# An antibody Fv against the toxin RelE

The binder covers a surface made of a short strand and neighbouring lysine-rich helices on its target, the addiction module toxin RelE from Listeriaceae. All structures and binding outcomes here are computed predictions, and none has been measured in the laboratory.

Target sequence: MKYDIELTNLAAKQLKKMDGSVKQMLLKGIKRLAERGDTIGKPLGGELAGCRELKFRADGLRLIYTMDNGKIVITILTIAKREDDVVFQMALNELKKEIAAAWSSSR

Starting design: VH: QVQLQESGAGLVKPSETLSLTCGVAGGFNGDASWSWIRQPPGKGLEWIGEIIGSLARNYNPSLKSRVTISVDTSKSQFSLKLSSVTAADTAVYYCARAESYRGSNFVFAYWGQGTLVTVSS VL: DIQMTQSPSILSASVGDRVTITCRASQSISNDLAWYQQKPGKAPTLVIYDANKLASGVPSRFSGTESGTEFTLTISSLQPDDFATYYCQQTIDSPYTFGQGTKLEIK

Modelled complex:
Amino acid sequence: MKYDIELTNLAAKQLKKMDGSVKQMLLKGIKRLAERGDTIGKPLGGELAGCRELKFRADGLRLIYTMDNGKIVITILTIAKREDDVVFQMALNELKKEIAAAWSSSR
Amino acid sequence: QVQLQESGAGLVKPSETLSLTCGVAGGFNGDASWSWIRQPPGKGLEWIGEIIGSLARNYNPSLKSRVTISVDTSKSQFSLKLSSVTAADTAVYYCARAESYRGSNFVFAYWGQGTLVTVSS
Amino acid sequence: DIQMTQSPSILSASVGDRVTITCRASQSISNDLAWYQQKPGKAPTLVIYDANKLASGVPSRFSGTESGTEFTLTISSLQPDDFATYYCQQTIDSPYTFGQGTKLEIK
């Protein structure tokens, strides 16, 4: 089963700003994620428990995501360089927004 | 020159699923951002969502629970499904491609002609 | 969501007039503002991008300005082909919202 890939507002903006070669590399990684999501990402801990990361070493980029195995959906929270843990704070902010949005829609 | 054309049923019953296809002629770039935008009769425009690189979807939060956008690259098409429709979903539906010119911000430079979908018993 | 508020909703003018349409964003959008023209029964067409740059093929009588969160579209000498509805749109953050439109009518 292939996962559907969704982006947060931030992740969509980040992806669209990437140049052609970097964007192609990211899209290939996202395709692998859709096909193999439960086997290729590294689990994160702490406040990001339940999130995973995919590393793009040549570009110094990290892609932080969550998985909903019930809906077979992966949500990409952020794509950014790992600089003094800024990418993980971006992911936490996006995760909080996703939780808040899910709470609102359940009413 | 990129040309877009919407197609699909013009009449949909309440609670059913609205389904549209956008055919792309003159160069289907699978890495591009493809959007659906709608306009209720006599009203303004509402962005529904996008698909980037034929894979990654970003939806308007107001519609997210009911929207699916997908791509069939072999047919140079992308599609919209909107479930559980009501009369409020009656609109002209446009497909569009986002464009950025050498570091400019994204704009919708290419639009289909639009197709009216009416939700009625 | 970023709200885009256009004024006026309806503008009556004569051929040869100088007209100005205003769009205000509810928060900073930098120069991520586009203007579209829409004629009845037709799709919108791009007029201005990056707040003040003319799209290809657009006559030089069209111009755009920005000041903070306020943006204007100006037509320096109105021609018969310019009677249409005009929309602004921000693309800094999804959902990419439009103004409610300004209908430019012949007086």
């Amino acid at each position: 089963m292939k996962y559907d890939i969704e982006l947060t507002n931030l992740a969509a903006k980040q992806l669209k700003k990437m140049d052609g070669s970097v964007k192609q590399m990211l899209l290939k990684g996202i395709k692998r994620l859709a096909e193999r999501g439960d086997t290729i990402g590294k689990p994160l801990g702490g406040e990001l428990a339940g999130c995973r990361e995919l590393k793009f070493r040549a570009d110094g980029l990290r892609l932080i995501y969550t998985m909903d195995n019930g809906k077979i959906v992966i949500t990409i929270l952020t794509i950014a360089k790992r600089e003094d843990d800024v990418v993980f704070q971006m992911a936490l902010n996006e995760l909080k927004k996703e939780i808040a949005a899910a709470w609102s829609s359940s009413r | 020159q990129v040309q877009l054309q919407e197609s699909g049923a013009g009449l949909v019953k309440p609670s059913e699923t609205l389904s549209l296809t956008c055919g792309v002629a003159g160069g289907f770039n699978g890495d591009a951002s493809w959007s659906w935008i709608r306009q209720p009769p006599g009203k303004g425009l509402e962005w529904i969502g996008e698909i980037i690189g034929s894979l990654a979807r970003n939806y308007n939060p107001s519609l997210k629970s009911r929207v699916t956008i997908s791509v069939d690259t072999s047919k140079s098409q992308f599609s919209l499904k909107l479930s559980s429709v009501t009369a409020a979903d009656t609109a002209v539906y446009y497909c569009a491609r986002a464009e950025s010119y050498r570091g400019s911000n994204f704009v919708f430079a290419y639009w289909g002609q639009g197709t009216l979908v009416t939700v009625s018993s | 969501d970023i709200q885009m508020t256009q004024s006026p909703s309806i503008l009556s003018a004569s051929v040869g007039d100088r007209v100005t349409i205003t769009c205000r964003a509810s928060q900073s959008i930098s120069n991520d503002l586009a203007w579209y023209q829409q004629k009845p029964g037709k799709a919108p067409t791009l007029v201005i991008y990056d707040a003040n740059k003319l799209a290809s093929g657009v006559p030089s009588r069209f111009s755009g300005t920005e000041s903070g969160t306020e943006f204007t579209l100006t037509i320096s000498s109105l021609q018969p082909d310019d009677f249409a509805t005009y929309y602004c749109q921000q693309t800094i953050d999804s959902p990419y919202t439009f103004g409610q439109g300004t209908k430019l009518e012949i007086k």

Binder residues are labelled heavy or light and numbered sequentially along each chain, not by an antibody scheme. Each trial mutates the running best, initially the starting design, and is compared with it.

## The loops facing the target helices

Problem: Trial 1 makes light S94->T in CDR-L3. What does an extra methyl group do here?

Solution: The modelled interaction gets weaker. Light S94 hydrogen bonds to target N9 through both backbone and side chain, whereas the variant cannot be placed reliably on the target. Threonine keeps the hydroxyl, so its branch may be disturbing a close fit. Serine stays.

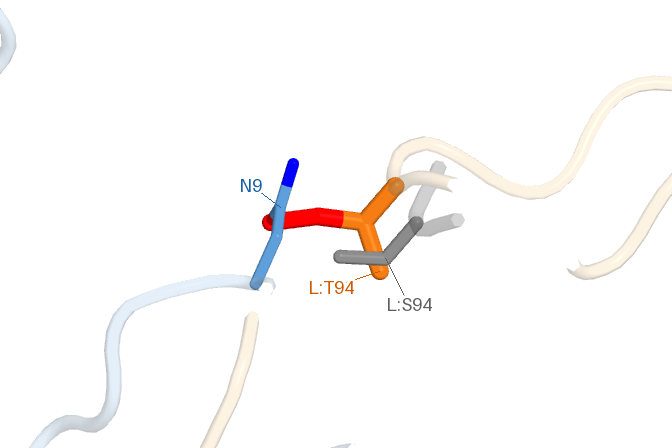
Light S94->T is shown beside target N9, with the old side chain gray, the new one orange and the target blue. Dashes in these pictures mark polar contacts in a single prediction; the discussion ignores those that don't recur across predictions.

Problem: In trial 2, heavy N58->D turns an amide in CDR-H2 into an acid. How does the design fare?

Solution: It has a weaker modelled interaction and is set aside. Heavy N58 rests against target A12, and the contacts of its replacement are uncertain. The two side chains are nearly the same size, which suggests a cost for holding a charge against a nonpolar alanine.

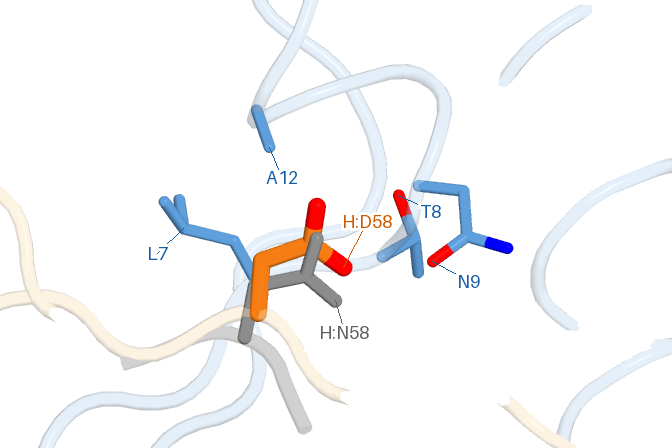
Heavy N58->D is shown with target L7, T8, N9 and A12.

Problem: What happens when trial 3 removes a CDR-H2 side chain with heavy L55->G?

Solution: The modelled interaction weakens, so leucine is kept. Heavy L55 lies against target K31, a helix residue whose long hydrocarbon stem can suit a nonpolar partner. The variant has no dependable placement, but glycine presumably gives up that packing and may loosen the loop.

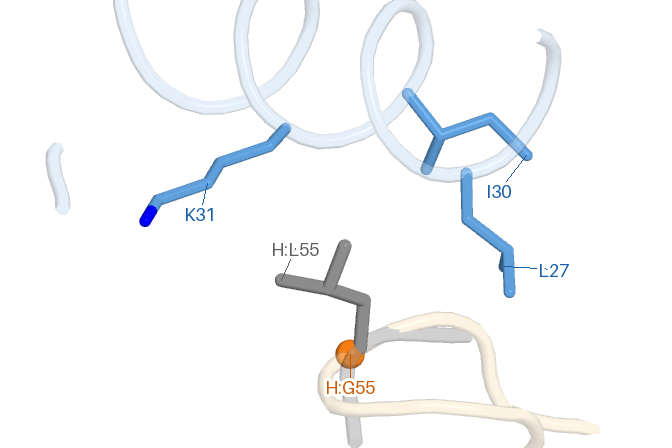
Heavy L55->G appears beside target L27, I30 and K31.

Problem: Trial 4 puts heavy D31->V into CDR-H1. Does a small hydrophobic residue help or hurt?

Solution: It hurts, weakening the modelled interaction. Heavy D31 makes a hydrogen bond to target Q24, which a valine side chain cannot do. That loss is a plausible cause, although the variant's own contacts are unresolved. The running best is unchanged.

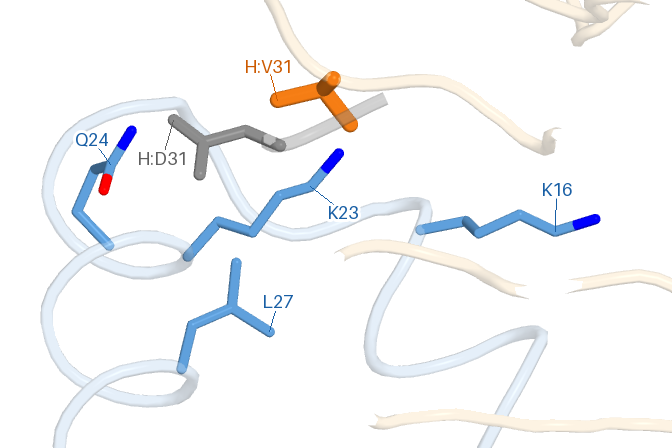
Heavy D31->V is laid onto the earlier design's pose, near target K16, K23, Q24 and L27.

Problem: Light I92->D, in trial 5, adds a negative charge to CDR-L3. What is the effect?

Solution: The modelled interaction stays about the same, and the mutation is not carried forward. Light I92 has a backbone hydrogen bond to target K13, which may explain why the side chain matters little. Aspartate could in principle pair with that lysine, but the predicted complex is too uncertain to show whether it does.

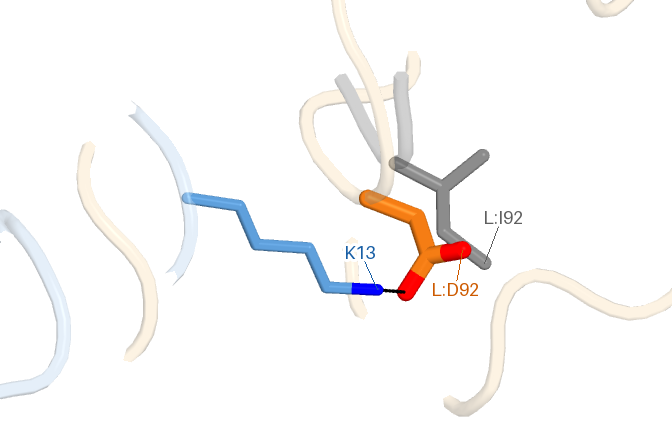
Light I92->D is drawn next to target K13.

## CDR-H1 and CDR-H2

Problem: Trial 6 brings an aromatic ring into CDR-H2 with heavy N58->F. How does it compare with the running best?

Solution: Its modelled interaction is weaker. The original asparagine packs against target A12, while the ring has no trustworthy position. Since both an acid and a large hydrophobe do worse, the site appears to prefer a compact, neutral, polar residue. Asparagine remains.

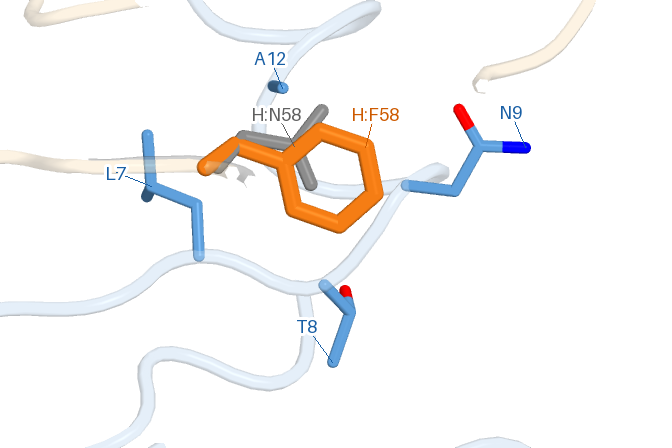
Heavy N58->F is shown among target L7, T8, N9 and A12.

Problem: What follows from trimming CDR-H1 with heavy S33->G in trial 7?

Solution: A weaker modelled interaction follows, and the mutation is dropped. Heavy S33 only grazes target K16, and the variant's arrangement is unclear, so the contacts do not explain the result. Added backbone flexibility is one possibility.

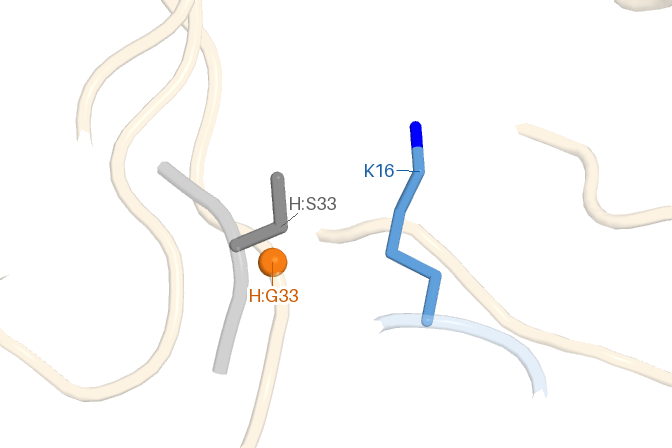
Heavy S33->G appears with target K16.

Problem: Trial 8 exchanges a hydrophobic CDR-H2 residue for an acid, heavy I52->D. Which way does the prediction move?

Solution: The modelled interaction becomes weaker. Heavy I52 nestles against target A12, L15 and K16 along a helix. No reliable structure emerges for the variant, but aspartate probably loses nonpolar contact and is costly to strip of water, even near a lysine. Isoleucine is retained.

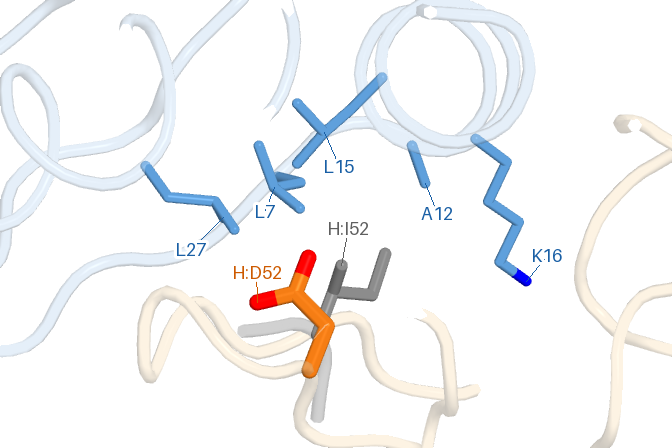
Heavy I52->D is drawn with target L7, A12, L15, K16 and L27.

Problem: In trial 9, heavy G53->T adds a side chain to CDR-H2. What does that do?

Solution: It makes the modelled interaction weaker, so glycine stays. Heavy G53 makes only glancing contact with target L27, and where threonine would sit is uncertain. The contacts settle little, though the loop may need the small size or unusual backbone angles of glycine.

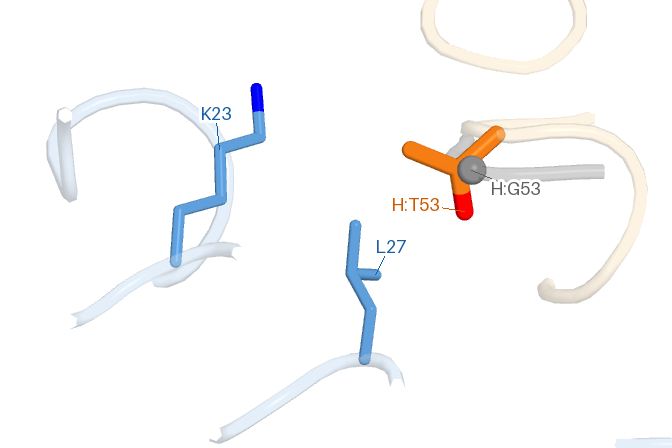
Heavy G53->T is shown near target K23 and L27.

Problem: Trial 10 enlarges a CDR-H2 side chain with heavy L55->W. How does the extra bulk fare?

Solution: The modelled interaction is weaker than that of the running best, which stands. Leucine packs against target K31, but no equivalent contact can be established for tryptophan. With glycine also doing worse, a medium-sized side chain seems to match this stretch of helix.

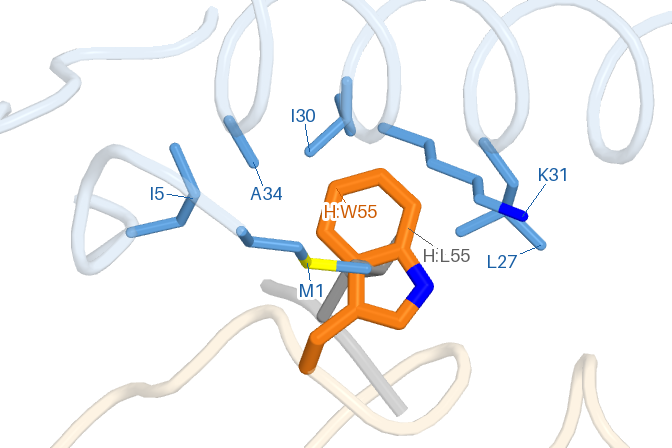
Heavy L55->W appears with target M1, I5, L27, I30, K31 and A34.

Problem: Heavy I52->L, in trial 11, swaps one isomer for another in CDR-H2. Does it matter?

Solution: Yes, the modelled interaction weakens, and the swap is discarded. Isoleucine fits against target A12, L15 and K16, whereas the leucine variant cannot be positioned with confidence. Size and hydrophobicity hardly change, so the place where the side chain branches probably counts.

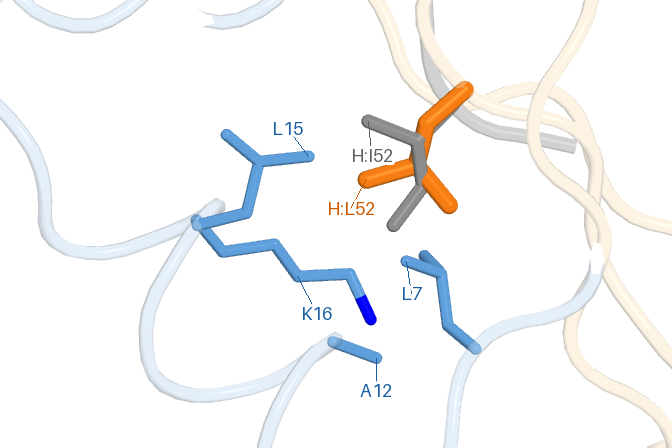
Heavy I52->L is drawn beside target L7, A12, L15 and K16.

Problem: What does heavy D31->L do to the design when trial 12 places it in CDR-H1?

Solution: The modelled interaction gets weaker, so aspartate is kept. The new contacts are unknown, but leucine, like valine, has no side-chain group to take over the hydrogen bond to target Q24. Together the two results suggest a preference for polarity or negative charge here.

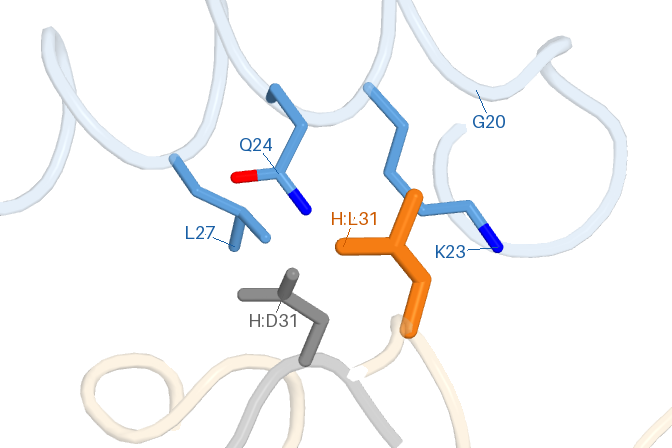
Heavy D31->L is shown with target G20, K23, Q24 and L27.

## The edge of the target strand

Problem: Trial 13 trades one positive residue for another in CDR-H2, heavy R57->K. What is the outcome?

Solution: The modelled interaction gets stronger, and this variant becomes the running best. Heavy R57 forms backbone-to-backbone hydrogen bonds with target I5 and L7, much as neighbouring strands do in a sheet. Lysine preserves these, and also packs against target D4 and forms a salt bridge with it. Because the charge is unchanged, the gain likely comes from geometry, with the shorter side chain placing its charge nearer the acid.

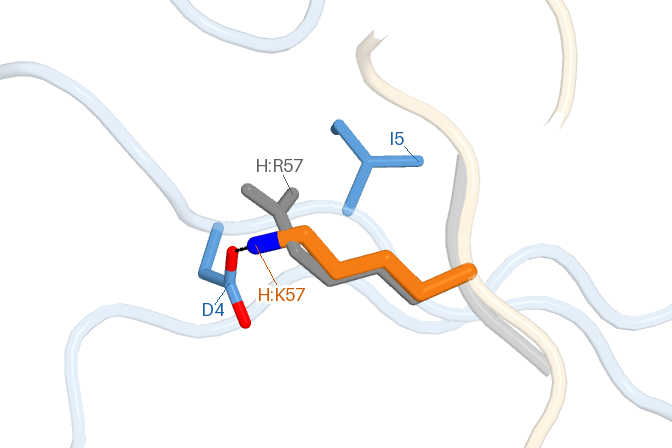
Heavy R57->K appears next to target D4 and I5.

## Around target K16

Problem: With heavy K57 in place, trial 14 adds heavy I52->R in CDR-H2. How does the design respond?

Solution: The modelled interaction becomes far weaker, and the mutation is rejected. In the running best, heavy I52 lies against target L15 and K16. The variant yields no credible placement, but arginine would plausibly crowd this spot and repel the lysine. Aspartate, leucine and arginine all fall short, pointing to a need for both the nonpolar character and the shape of isoleucine.

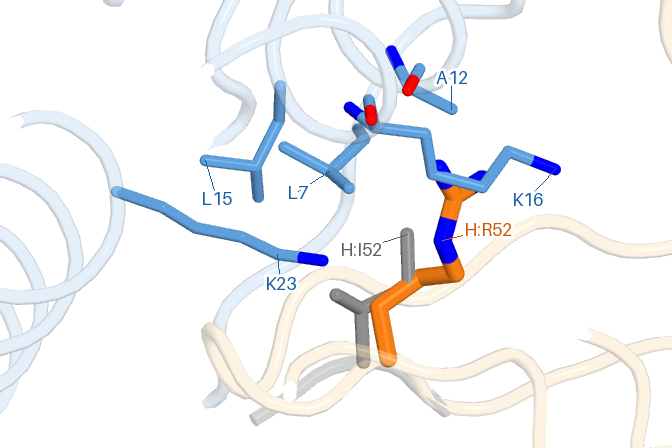
Heavy I52->R is laid onto the earlier design's pose, among target L7, A12, L15, K16 and K23.

Problem: Trial 15 replaces a small CDR-H1 residue with an aromatic one, heavy S33->Y. What results?

Solution: The result is a far stronger modelled interaction, and heavy Y33 joins heavy K57 in the running best. Where serine scarcely reaches target K16, tyrosine packs against it and hydrogen bonds to target K23. The ring seems to fill open space while carrying a hydroxyl out to a new partner.

Contacts shift elsewhere too. Heavy I52 regains packing against target A12, heavy N58 gains a hydrogen bond to target N9, and heavy Y59 settles against target E6, while light S94 loses its backbone hydrogen bond to target N9. Some of the benefit may therefore come from a wider adjustment of the fit.

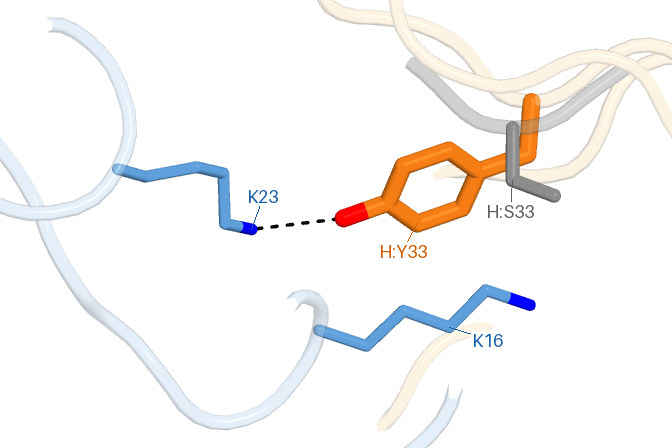
Heavy S33->Y is shown with target K16 and K23.

Problem: In trial 16, heavy F106->D replaces an aromatic ring in CDR-H3 with an acid. Which way does this go?

Solution: The modelled interaction strengthens, and the mutation is carried forward. Heavy F106 packs against target K16, and aspartate keeps that contact while adding a salt bridge to the same lysine. Heavy D31 loses its hydrogen bond to target Q24, but the new charge pair apparently outweighs it. The contrast with heavy I52->D suggests that an acid helps where it can meet the lysine's charged tip without displacing important nonpolar packing.

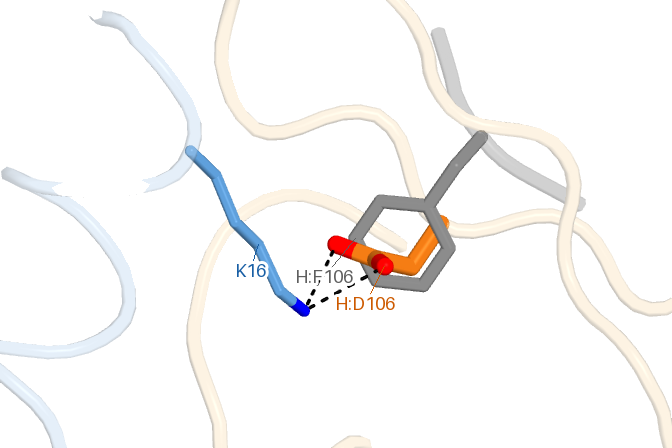
Heavy F106->D is drawn beside target K16, with the old binder laid onto the new pose.

## The whole interface

The best design overall carries heavy S33->Y/R57->K/F106->D and an unchanged light chain. Its modelled interaction is far stronger than that of the starting design, and its interface is predicted with confidence.

Final design: VH: QVQLQESGAGLVKPSETLSLTCGVAGGFNGDAYWSWIRQPPGKGLEWIGEIIGSLAKNYNPSLKSRVTISVDTSKSQFSLKLSSVTAADTAVYYCARAESYRGSNDVFAYWGQGTLVTVSS VL: DIQMTQSPSILSASVGDRVTITCRASQSISNDLAWYQQKPGKAPTLVIYDANKLASGVPSRFSGTESGTEFTLTISSLQPDDFATYYCQQTIDSPYTFGQGTKLEIK

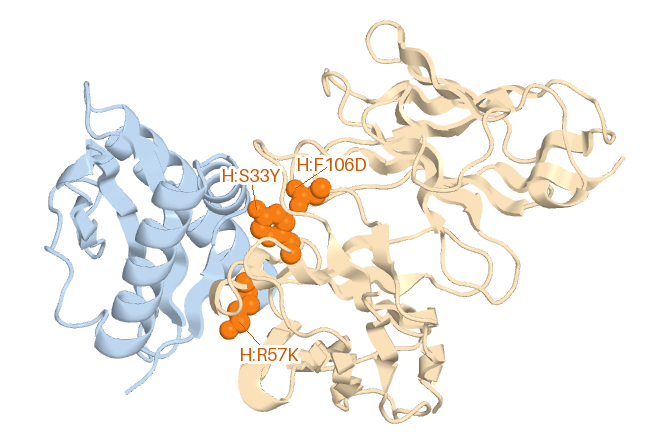
The whole final complex is shown with the target pale blue, the binder pale orange and the side chains that differ from the start as orange spheres.

The predictions favor a binder that surrounds target K16 with partners for both its stem and its charge. Heavy Y33 and I52 supply aromatic and branched nonpolar packing, heavy E50 and D106 supply salt bridges, and light Y96 adds a hydrogen bond. Nearby, heavy Y33 also reaches target K23, light D93 pairs with target K13, and the medium-sized hydrophobe heavy L55 covers target I30 and K31.

Along the target strand, they favor backbone pairing supported by positive side chains. Heavy K57 bonds to the backbone of target I5 and L7 and pairs with target D4, while framework residue heavy K64 pairs with target E6 and with target E98 on a helix. Heavy A56 and Y59 pack against the strand, and the small polar residues heavy N58 and light S94 hold target N9. Several of these positions, including heavy E50, heavy K64 and light D93, are never mutated, so their roles rest on predicted contacts alone.

The changes to avoid, as modelled, are charge or altered branching at heavy 52, an acid or a large ring at heavy 58, glycine or tryptophan at heavy 55, glycine at heavy 33, aliphatic residues at heavy 31, and threonine at heavy 53 or light 94. The predictions favor preserving the close fit of CDR-H2 while choosing side chains whose length and chemistry complement target D4, K16 and K23.